A threonine on a strand of ferrous iron transport protein A from Streptomyces lies at the heart of this site, with a histidine, an arginine and tyrosines nearby. The binder is an 89-residue minibinder. Every structure here is modelled, and every verdict on binding is a prediction drawn from those models rather than a measurement.

Target: MEPVRKKDIHMTIRYYLSFSMDPLMPREGEGDFNFFALGDGEINSTGGTVVRLDPGQQGSLDVCTSDTRYVRRLEVAELTPGTQLCVVNKGNVGLIEIRALPDPKAPSSYLTFDATIWRQAIRSQ

Starting binder: MTFDELMPAMVEWARANGIDPGSVEQAIWNIRDDNGGLDLPLSELKAKIIEYLLEKHDVELTAEDLDEIWRSRGSSAAAAAARFRFAAR

Modelled complex:
């Protein structure tokens, strides 16, 4: 299965990434991978799950589909550059690699990440 | 002018002129991220920013207005004058 990949995605607060829509770019609202303005910043997946992989663990389709540690949300404060996340929503699997966190001194708050998306990787009945 | 200098200037300009800075920032990221990244010519980047501001915020700017916003670090009064022409209608 060949994934869709996009590097250096910049997503501001109140925006989300849809794993199934083209072009693969942030849109206002909520969906597969959200950046919410709760507390110091929160990421989650509407109707899906998120797993933060261990430091040094390399994500893959197999890892993201076999990991059972999933949660409904993560705070941005729990992330560091290089953190890898698995996001599963509606049969789509996303591997997110955090490149940069929001700079609290910047004029606006945004998350920088790479995404590898396996569309329809999990069959739904 | 570089992209790293342009972005904060445009965000500060938007804030000073009552335009949602987050909307402007995300649009500029989307333009660059979807149109060749670092390979996008500066003139094409400016043209797409101008088109965005006209379409989404009813603000008409020129490439020179963007250059002035950048040189002033977002405090340009000259660019605001061009915008007000449409707002007065």
């Amino acid at each position: 299965m060949e994934p869709v990949r996009k590097k250096d995605i910049h997503m501001t607060i109140r925006y989300y990434l849809s794993f199934s829509m083209d072009p693969l770019m942030p849109r206002e609202g909520e969906g597969d991978f959200n950046f919410f303005a709760l507390g110091d910043g929160e990421i989650n997946s509407t109707g899906g799950t998120v797993v933060r992989l261990d430091p040094g663990q390399q994500g893959s389709l197999d890892v993201c589909t076999s990991d059972t540690r999933y949660v409904r949300r993560l705070e941005v404060a729990e992330l560091t550059p290089g953190t890898q996340l698995c996001v599963v929503n509606k049969g789509n699997v996303g591997l997110i690699e955090i490149r940069a966190l929001p700079d609290p001194k910047a004029p606006s708050s945004y998350l920088t990440f790479d995404a590898t998306i396996w569309r329809q990787a999990i069959r739904s009945q | 002018m570089t992209f790293d200098e342009l972005m904060p200037a445009m965000v500060e300009w938007a804030r000073a002129n009552g335009i949602d800075p987050g909307s402007v920032e995300q649009a500029i990221w989307n333009i660059r991220d979807d149109n060749g990244g670092l390979d996008l010519p500066l003139s094409e980047l400016k043209a797409k920013i101008i088109e965005y501001l006209l379409e989404k915020h009813d603000v008409e700017l020129t490439a020179e207005d963007l250059d002035e916003i950048w040189r002033s670090r977002g405090s340009s009064a000259a660019a605001a004058a061009a915008r007000f022409r449409f707002a007065a209608r």

At the start, helix 2 of the binder supplies most of the interface. Its E25 and Q26 meet that threonine, target T12, while W29 rests against target H10 and Y110, and N30 reaches target M25 and P26. On either side, binder D20 and D34 form salt bridges with target R14 and K6, respectively. Each round mutates the baseline, meaning the best design so far, and is judged against it.

## Round 1: E12→K

E12→K, in binder helix 1, is predicted to be harmless but brings no gain. Neither glutamate nor lysine keeps a steady contact with the target, which probably explains why reversing the charge matters so little. The baseline keeps E12.

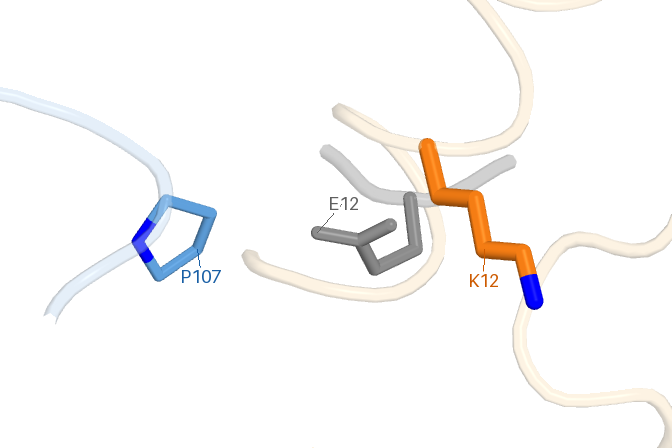
E12→K near target P107, with the old side chain in gray, the new one in orange and target residues in blue. Dashes in these pictures mark polar contacts in a single prediction; a bond that most other predictions lack is treated as absent in the text.

## Round 2: E25→Q

With E25→Q in helix 2, predicted binding is stronger. The glutamate lies against target T12 and hydrogen-bonds to target S108; the glutamine keeps that bond and leans on target Y110 instead. A neutral amide may be easier to bury here than a carboxylate. Further along, binder D34 trades its salt bridge with target K6 for contact with target M25, and binder D33 loses its hydrogen bond to target H10. Q25 joins the baseline.

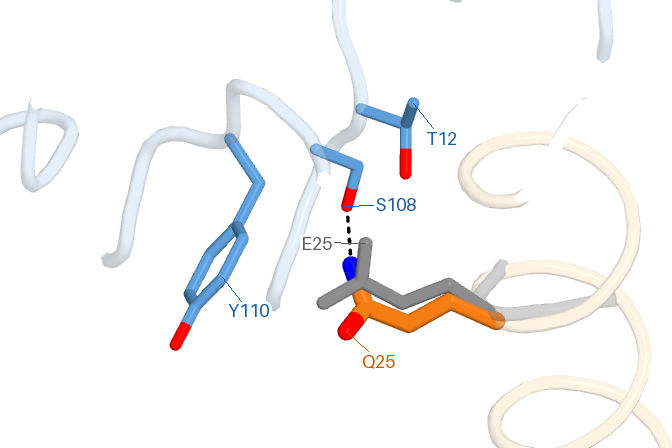
E25→Q with target T12, S108 and Y110.

## Round 3: Q26→Y

Q26→Y, also in helix 2, is predicted to be very harmful. The glutamine hydrogen-bonds to the backbone of target H10 and T12 and to the T12 side chain, while nestling against T12, Y15 and P26. With tyrosine, the binder cannot be placed reliably. A bulky ring presumably cannot reproduce the amide's bonds to the strand, and Q26 stays.

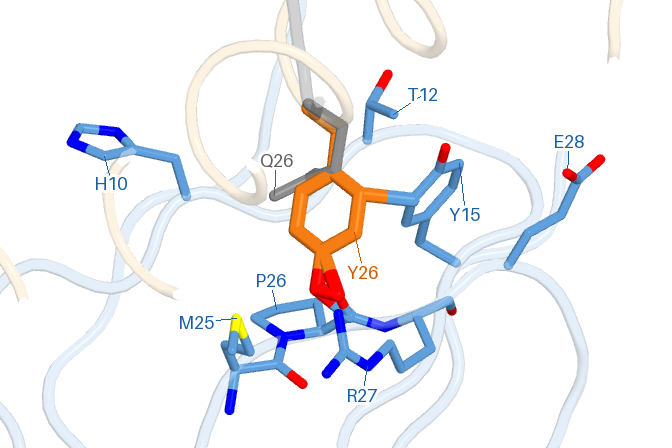
Q26→Y among target residues including H10, T12, Y15 and P26.

## Round 4: W29→R

The modelled interface deteriorates sharply with W29→R. From helix 2, the tryptophan presses against the rings of target H10 and Y110, whereas the arginine variant has no trustworthy pose. A flexible, charged side chain is likely a poor partner for this aromatic patch. The mutation is dropped.

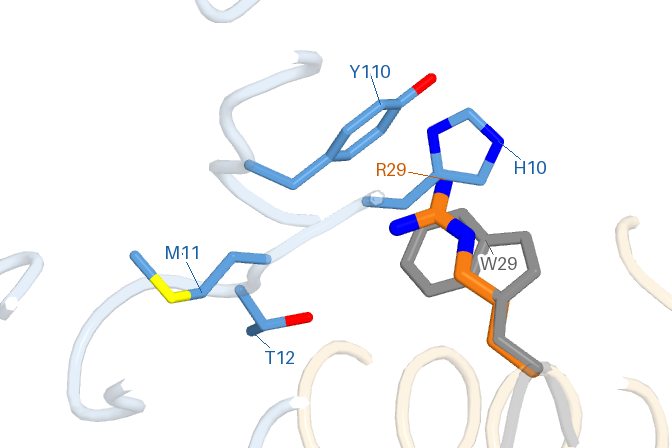
W29→R, with the variant laid onto the earlier design's pose, beside target H10, M11, T12 and Y110.

## Round 5: Q26→E

Predicted binding is much weaker after Q26→E. Glutamine's bonds to target H10 and T12 give way to a complex too uncertain to interpret. Glutamate has nearly the same shape, but it is charged and its side chain cannot donate a hydrogen bond to a backbone carbonyl, which suggests that size alone is not enough here. The baseline is unchanged.

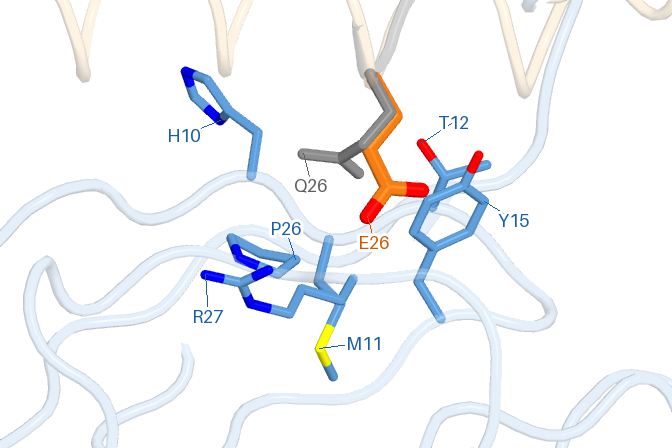
Q26→E, superimposed on the earlier design's pose, with target H10, T12, Y15 and P26.

## Round 6: N30→M

N30→M, in helix 2, is predicted to be harmful. The asparagine touches target M25 and hydrogen-bonds to the backbone of target P26; with methionine, no dependable binding mode emerges. A hydrophobic partner for M25 apparently does not make up for losing the short polar side chain. N30 remains.

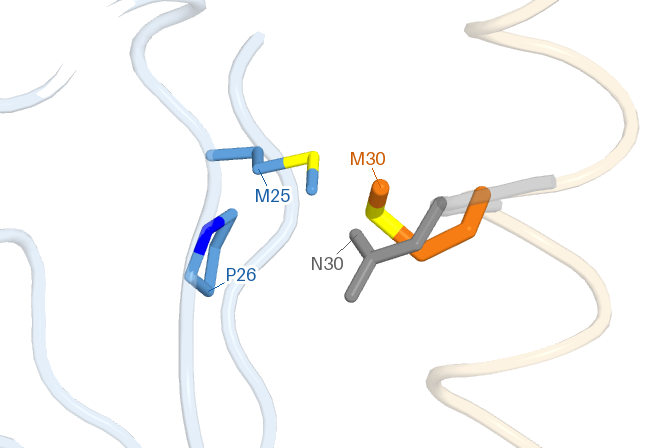
N30→M next to target M25 and P26.

## Round 7: G22→D

The modelled interface improves with G22→D, early in helix 2. Glycine only grazes target T12 and S108. Aspartate sits against target T12 and R14, forms a salt bridge with R14 and hydrogen-bonds to S108, so a short acid seems well matched to this polar, positively charged corner.

Binder R15 also gains a hydrogen bond to the backbone of target P107, and binder Q25 now bonds to target T12 and rests on S108. D22 is carried forward.

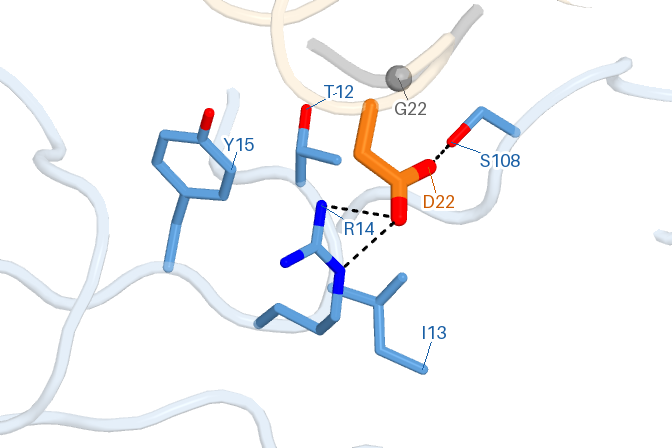
G22→D with target T12, I13, R14, Y15 and S108.

## Round 8: E12→Q, R15→V, D20→E

Together, E12→Q, R15→V and D20→E weaken predicted binding. In helix 1, binder E12 brushes target P107 and binder R15 bonds to that proline's backbone. In the following loop, binder D20 pairs with target R14, despite lying near the like charge of target E28. None of the replacements holds a steady target contact. Binder D22 also stops packing against target R14, though Q25 regains target Y110.

The lost polar links are plausible causes, but no mutation can be singled out. All three are discarded.

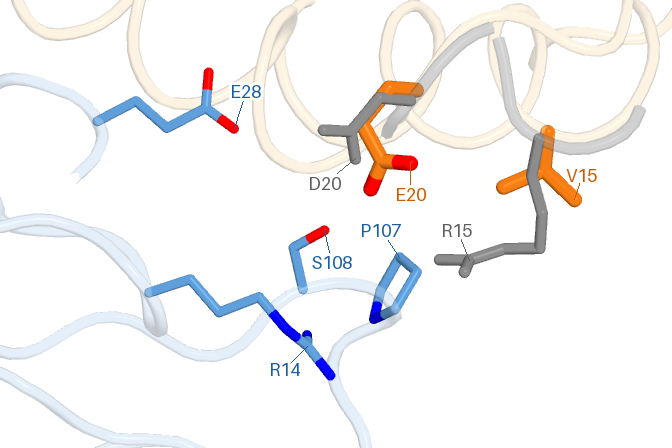
D20→E and R15→V with target R14, E28, P107 and S108.

## Round 9: Q26→M

Q26→M makes predicted binding far weaker. Methionine is roughly as long as glutamine but lacks the amide that bonds to target H10 and T12, and the binder's placement becomes uncertain. With aromatic, acidic and hydrophobic replacements all faring badly, the likely requirement is an amide that both donates and accepts hydrogen bonds. Q26 is retained.

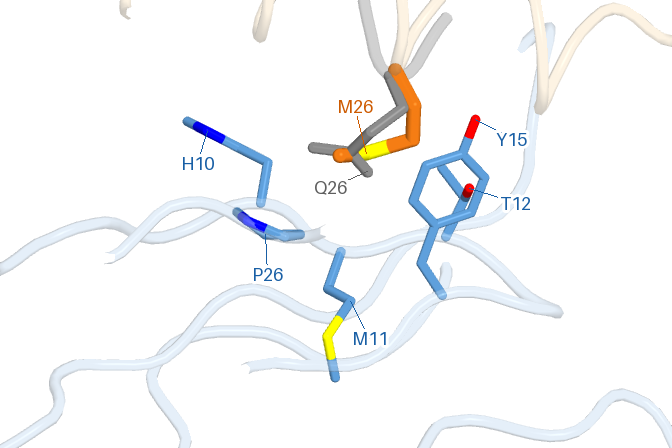
Q26→M facing target H10, M11, T12, Y15 and P26.

## Round 10: W29→F

W29→F is predicted to be helpful. Phenylalanine meets target H10 and Y110, just as tryptophan does. Around it, binder S23 gains a hydrogen bond to target Y15, and binder Q25 bonds to target S108 and touches Y110 again. The smaller ring may let helix 2 settle more snugly while preserving the aromatic contact. F29 enters the baseline.

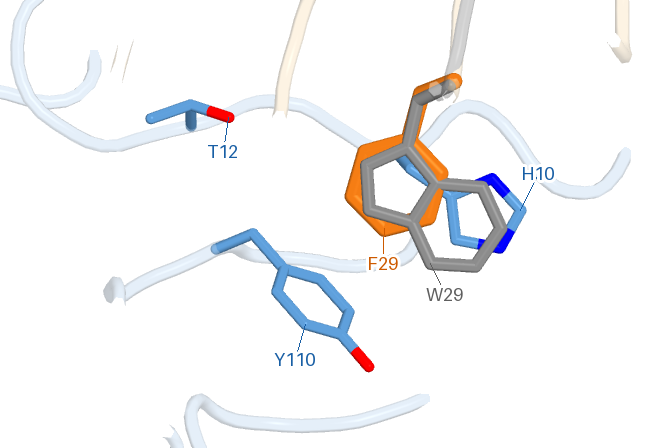
W29→F against target H10, T12 and Y110.

## Round 11: N30→H

With N30→H, the modelled interface deteriorates greatly. Histidine keeps asparagine's contact with target M25 and its bond to the backbone of target P26, so the local contacts do not explain the result. The losses lie further away: binder V11 leaves target P107, and binder D22 loses its packing with target R14 and its bond to S108. The larger side chain may nudge the helix out of position. N30 is kept.

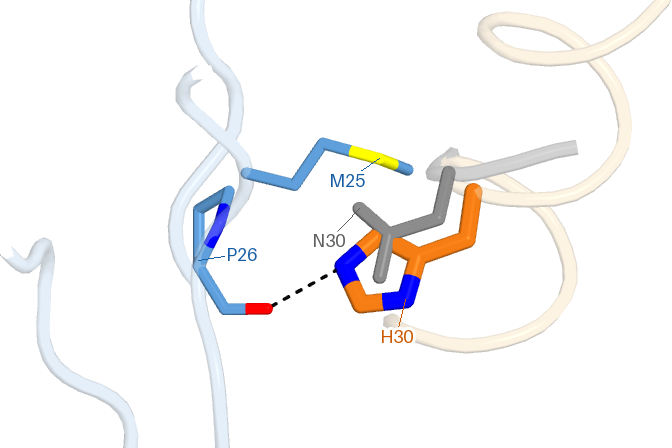
N30→H beside target M25 and P26.

## Round 12: Q25→L

Predicted binding falls steeply with Q25→L. Glutamine hydrogen-bonds to target T12 and S108 while lying against S108 and Y110. Leucine touches T12 and Y110 but cannot form those bonds. Binder F29 gains contact with target T12, yet binder D22 loses it, and binder P8 and E12 part from target P107. Taken with round 2, this suggests a preference for a polar but uncharged side chain. Q25 stays.

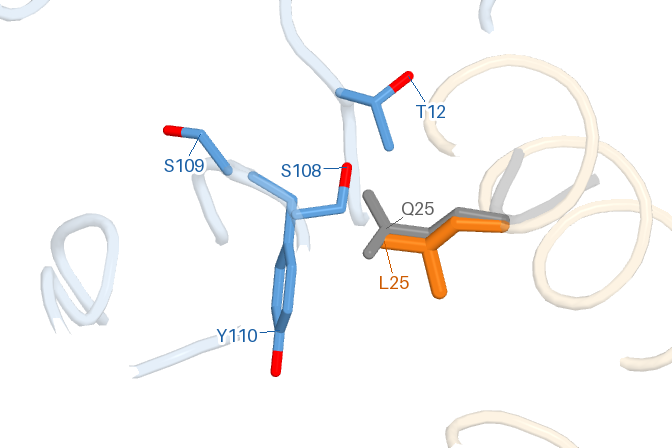
Q25→L with target T12, S108, S109 and Y110.

## Round 13: R15→L, D22→W, D33→N

The combination of R15→L, D22→W and D33→N is predicted to be very harmful. In the baseline, binder R15 bonds to the backbone of target P107, D22 engages target T12, R14 and S108, and D33, late in helix 2, only skims target K6, D8 and H10. The variant yields no credible pose. Replacing the well-connected aspartate with a large indole is a natural suspect, but its effect is not isolated. None of these is adopted.

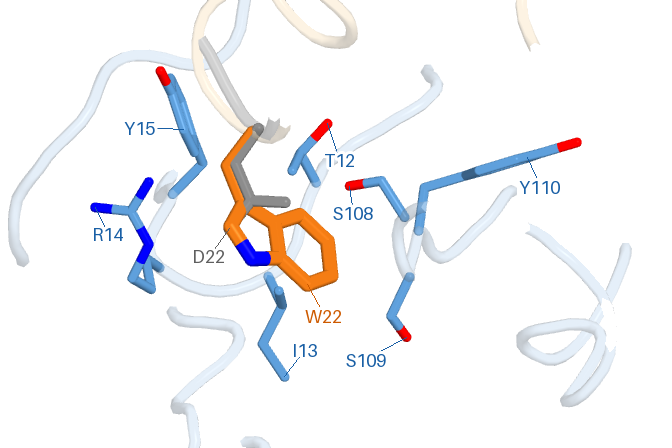
D22→W, overlaid on the earlier design's pose, with target residues including T12, R14 and S108.

## Round 14: D22→L, N30→F, D33→T

Predicted binding is much weaker with D22→L, N30→F and D33→T. Binder L22 lies against target T12, I13 and R14, without aspartate's salt bridge or its bond to S108. Binder F30 still touches target M25 but loses the bond to the P26 backbone, and at T33 a marginal contact fades. Binder P8 and E12 also leave target P107, and S23 loses its bond to target Y15.

Nonpolar contact seems a poor substitute for the polar bonds, though each mutation's share is unknown. The baseline stands.

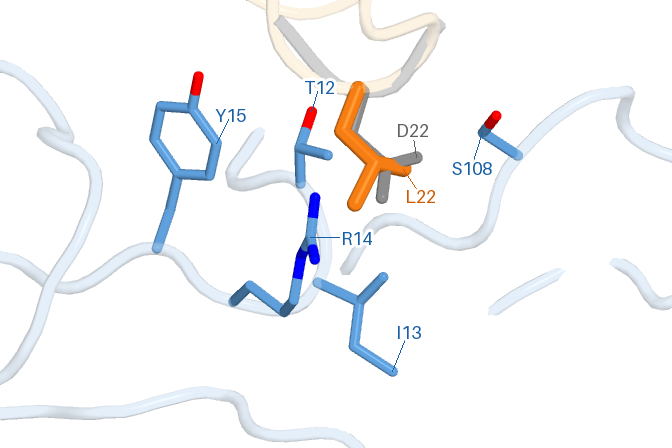
D22→L amid target T12, I13, R14, Y15 and S108.

## Round 15: F29→Y

F29→Y causes a large deterioration in the modelled interface. Phenylalanine contacts target H10 and Y110, while tyrosine keeps only H10. Binder Q25 also loses target Y110, and its hydrogen bond moves from the side chain of target S108 to the backbone. Binder E12 slips off target P107.

Since the larger tryptophan is tolerated, the trouble is probably the hydroxyl at the ring's tip rather than overall bulk. F29 remains.

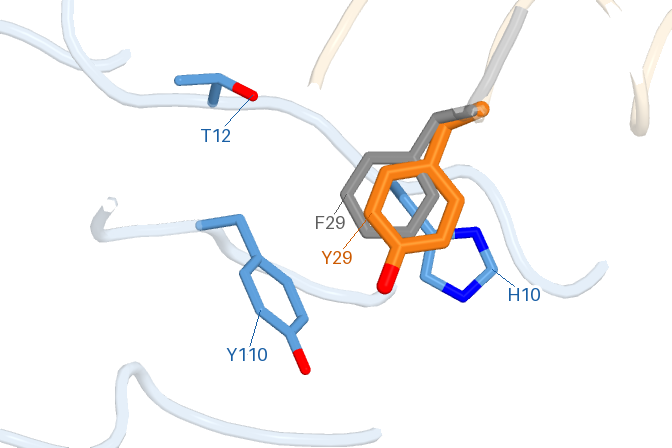
F29→Y near target H10, T12 and Y110.

## Round 16: P21→N, S23→E, K48→H

As a set, P21→N, S23→E and K48→H are predicted to be helpful. At the start of helix 2, P21 lightly touches target S108, and N21 is similarly faint against target P107 and S108. Binder E23 gives up serine's hydrogen bond to target Y15 for a glancing contact. Position 48, in helix 3, has no steady target contact before or after.

Elsewhere, binder D33 gains a salt bridge with target K6, while binder E12 and R15 lose their links to target P107. These contacts do not clearly account for the gain, and no single mutation can take the credit. All three pass into the baseline.

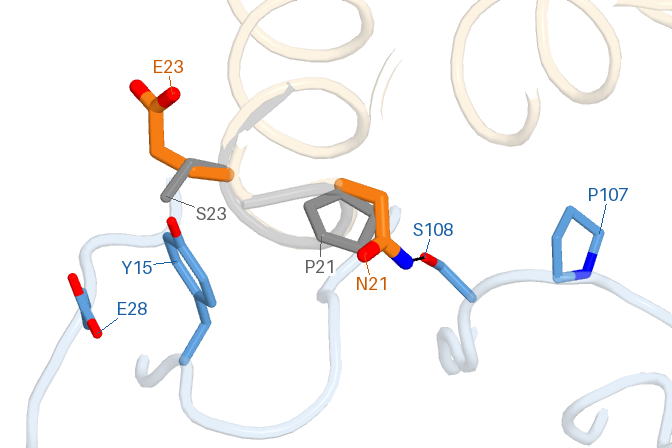
S23→E and P21→N with target Y15, E28, P107 and S108.

## Round 17: E64→D

E64→D leaves predicted binding essentially unchanged. This helix 4 position has no lasting contact with the target as either acid, so shortening it probably goes unfelt at the interface. The baseline keeps E64.

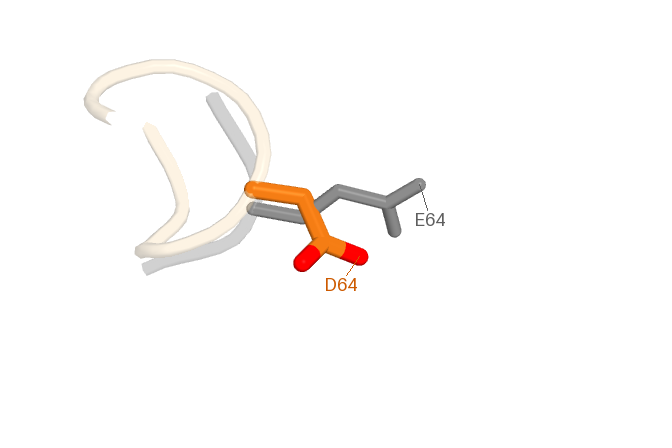
E64→D, with no target residue close enough to be drawn.

## Round 18: N30→T

N30→T is predicted to be strongly harmful. Asparagine's contact with target M25 and bond to the backbone of target P26 both vanish, and the binder adopts a different pose. Threonine is polar, but shorter and branched near the backbone, so it may be unable to reach the same partner. The mutation is dropped.

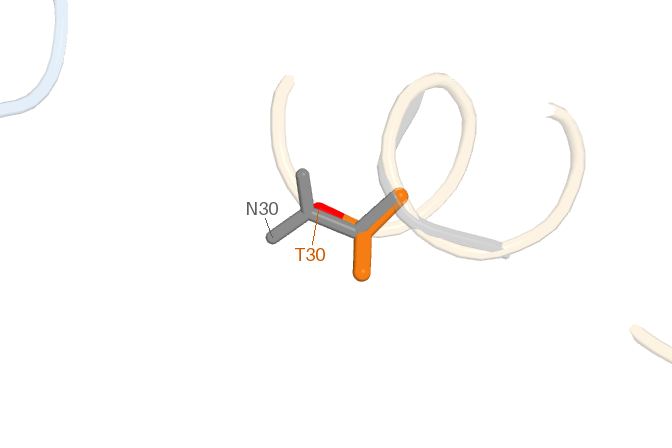
N30→T, with the old binder laid onto the new pose and no target residue near enough to be drawn.

## What the predictions favor

The best design overall is the baseline from round 16, carrying P21→N, G22→D, S23→E, E25→Q, W29→F and K48→H. Its predicted binding is far stronger than that of the starting design, and its interface is modelled with confidence.

Final binder: MTFDELMPAMVEWARANGIDNDEVQQAIFNIRDDNGGLDLPLSELKAHIIEYLLEKHDVELTAEDLDEIWRSRGSSAAAAAARFRFAAR

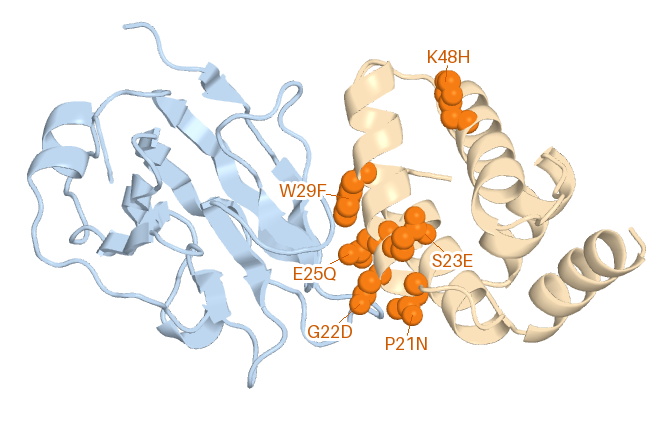
The whole final complex, with the target in pale blue, the binder in pale orange and side chains that differ from the start as orange spheres.

The predictions favor a helix that brings closely fitted polar side chains and a plain aromatic ring to the area around target T12. Binder position 26 calls for glutamine, which bonds to the target strand at H10 and T12. Position 30 calls for asparagine, at the target's M25 and P26 loop. Of the residues tried, aspartate does best at position 22, joining target R14 and S108; glutamine at 25, between target T12 and the stretch from S108 to Y110; and phenylalanine at 29, against target H10 and Y110.

Around this core, binder D20 and D33 form salt bridges with target R14 and K6, binder P8 and V11 cover target P107, and binder D33 and D34 touch target M25. The individual worth of these contacts is untested.

The predictions disfavor replacing Q26 or N30, even with similar residues, and putting leucine at 25 or arginine or tyrosine at 29. Hydrophobic residues at 15 and 22 and a longer acid at 20 also fare poorly, though they appear only in combinations. The single mutations at binder positions 12 and 64, made where there is no steady target contact, leave predicted binding about the same.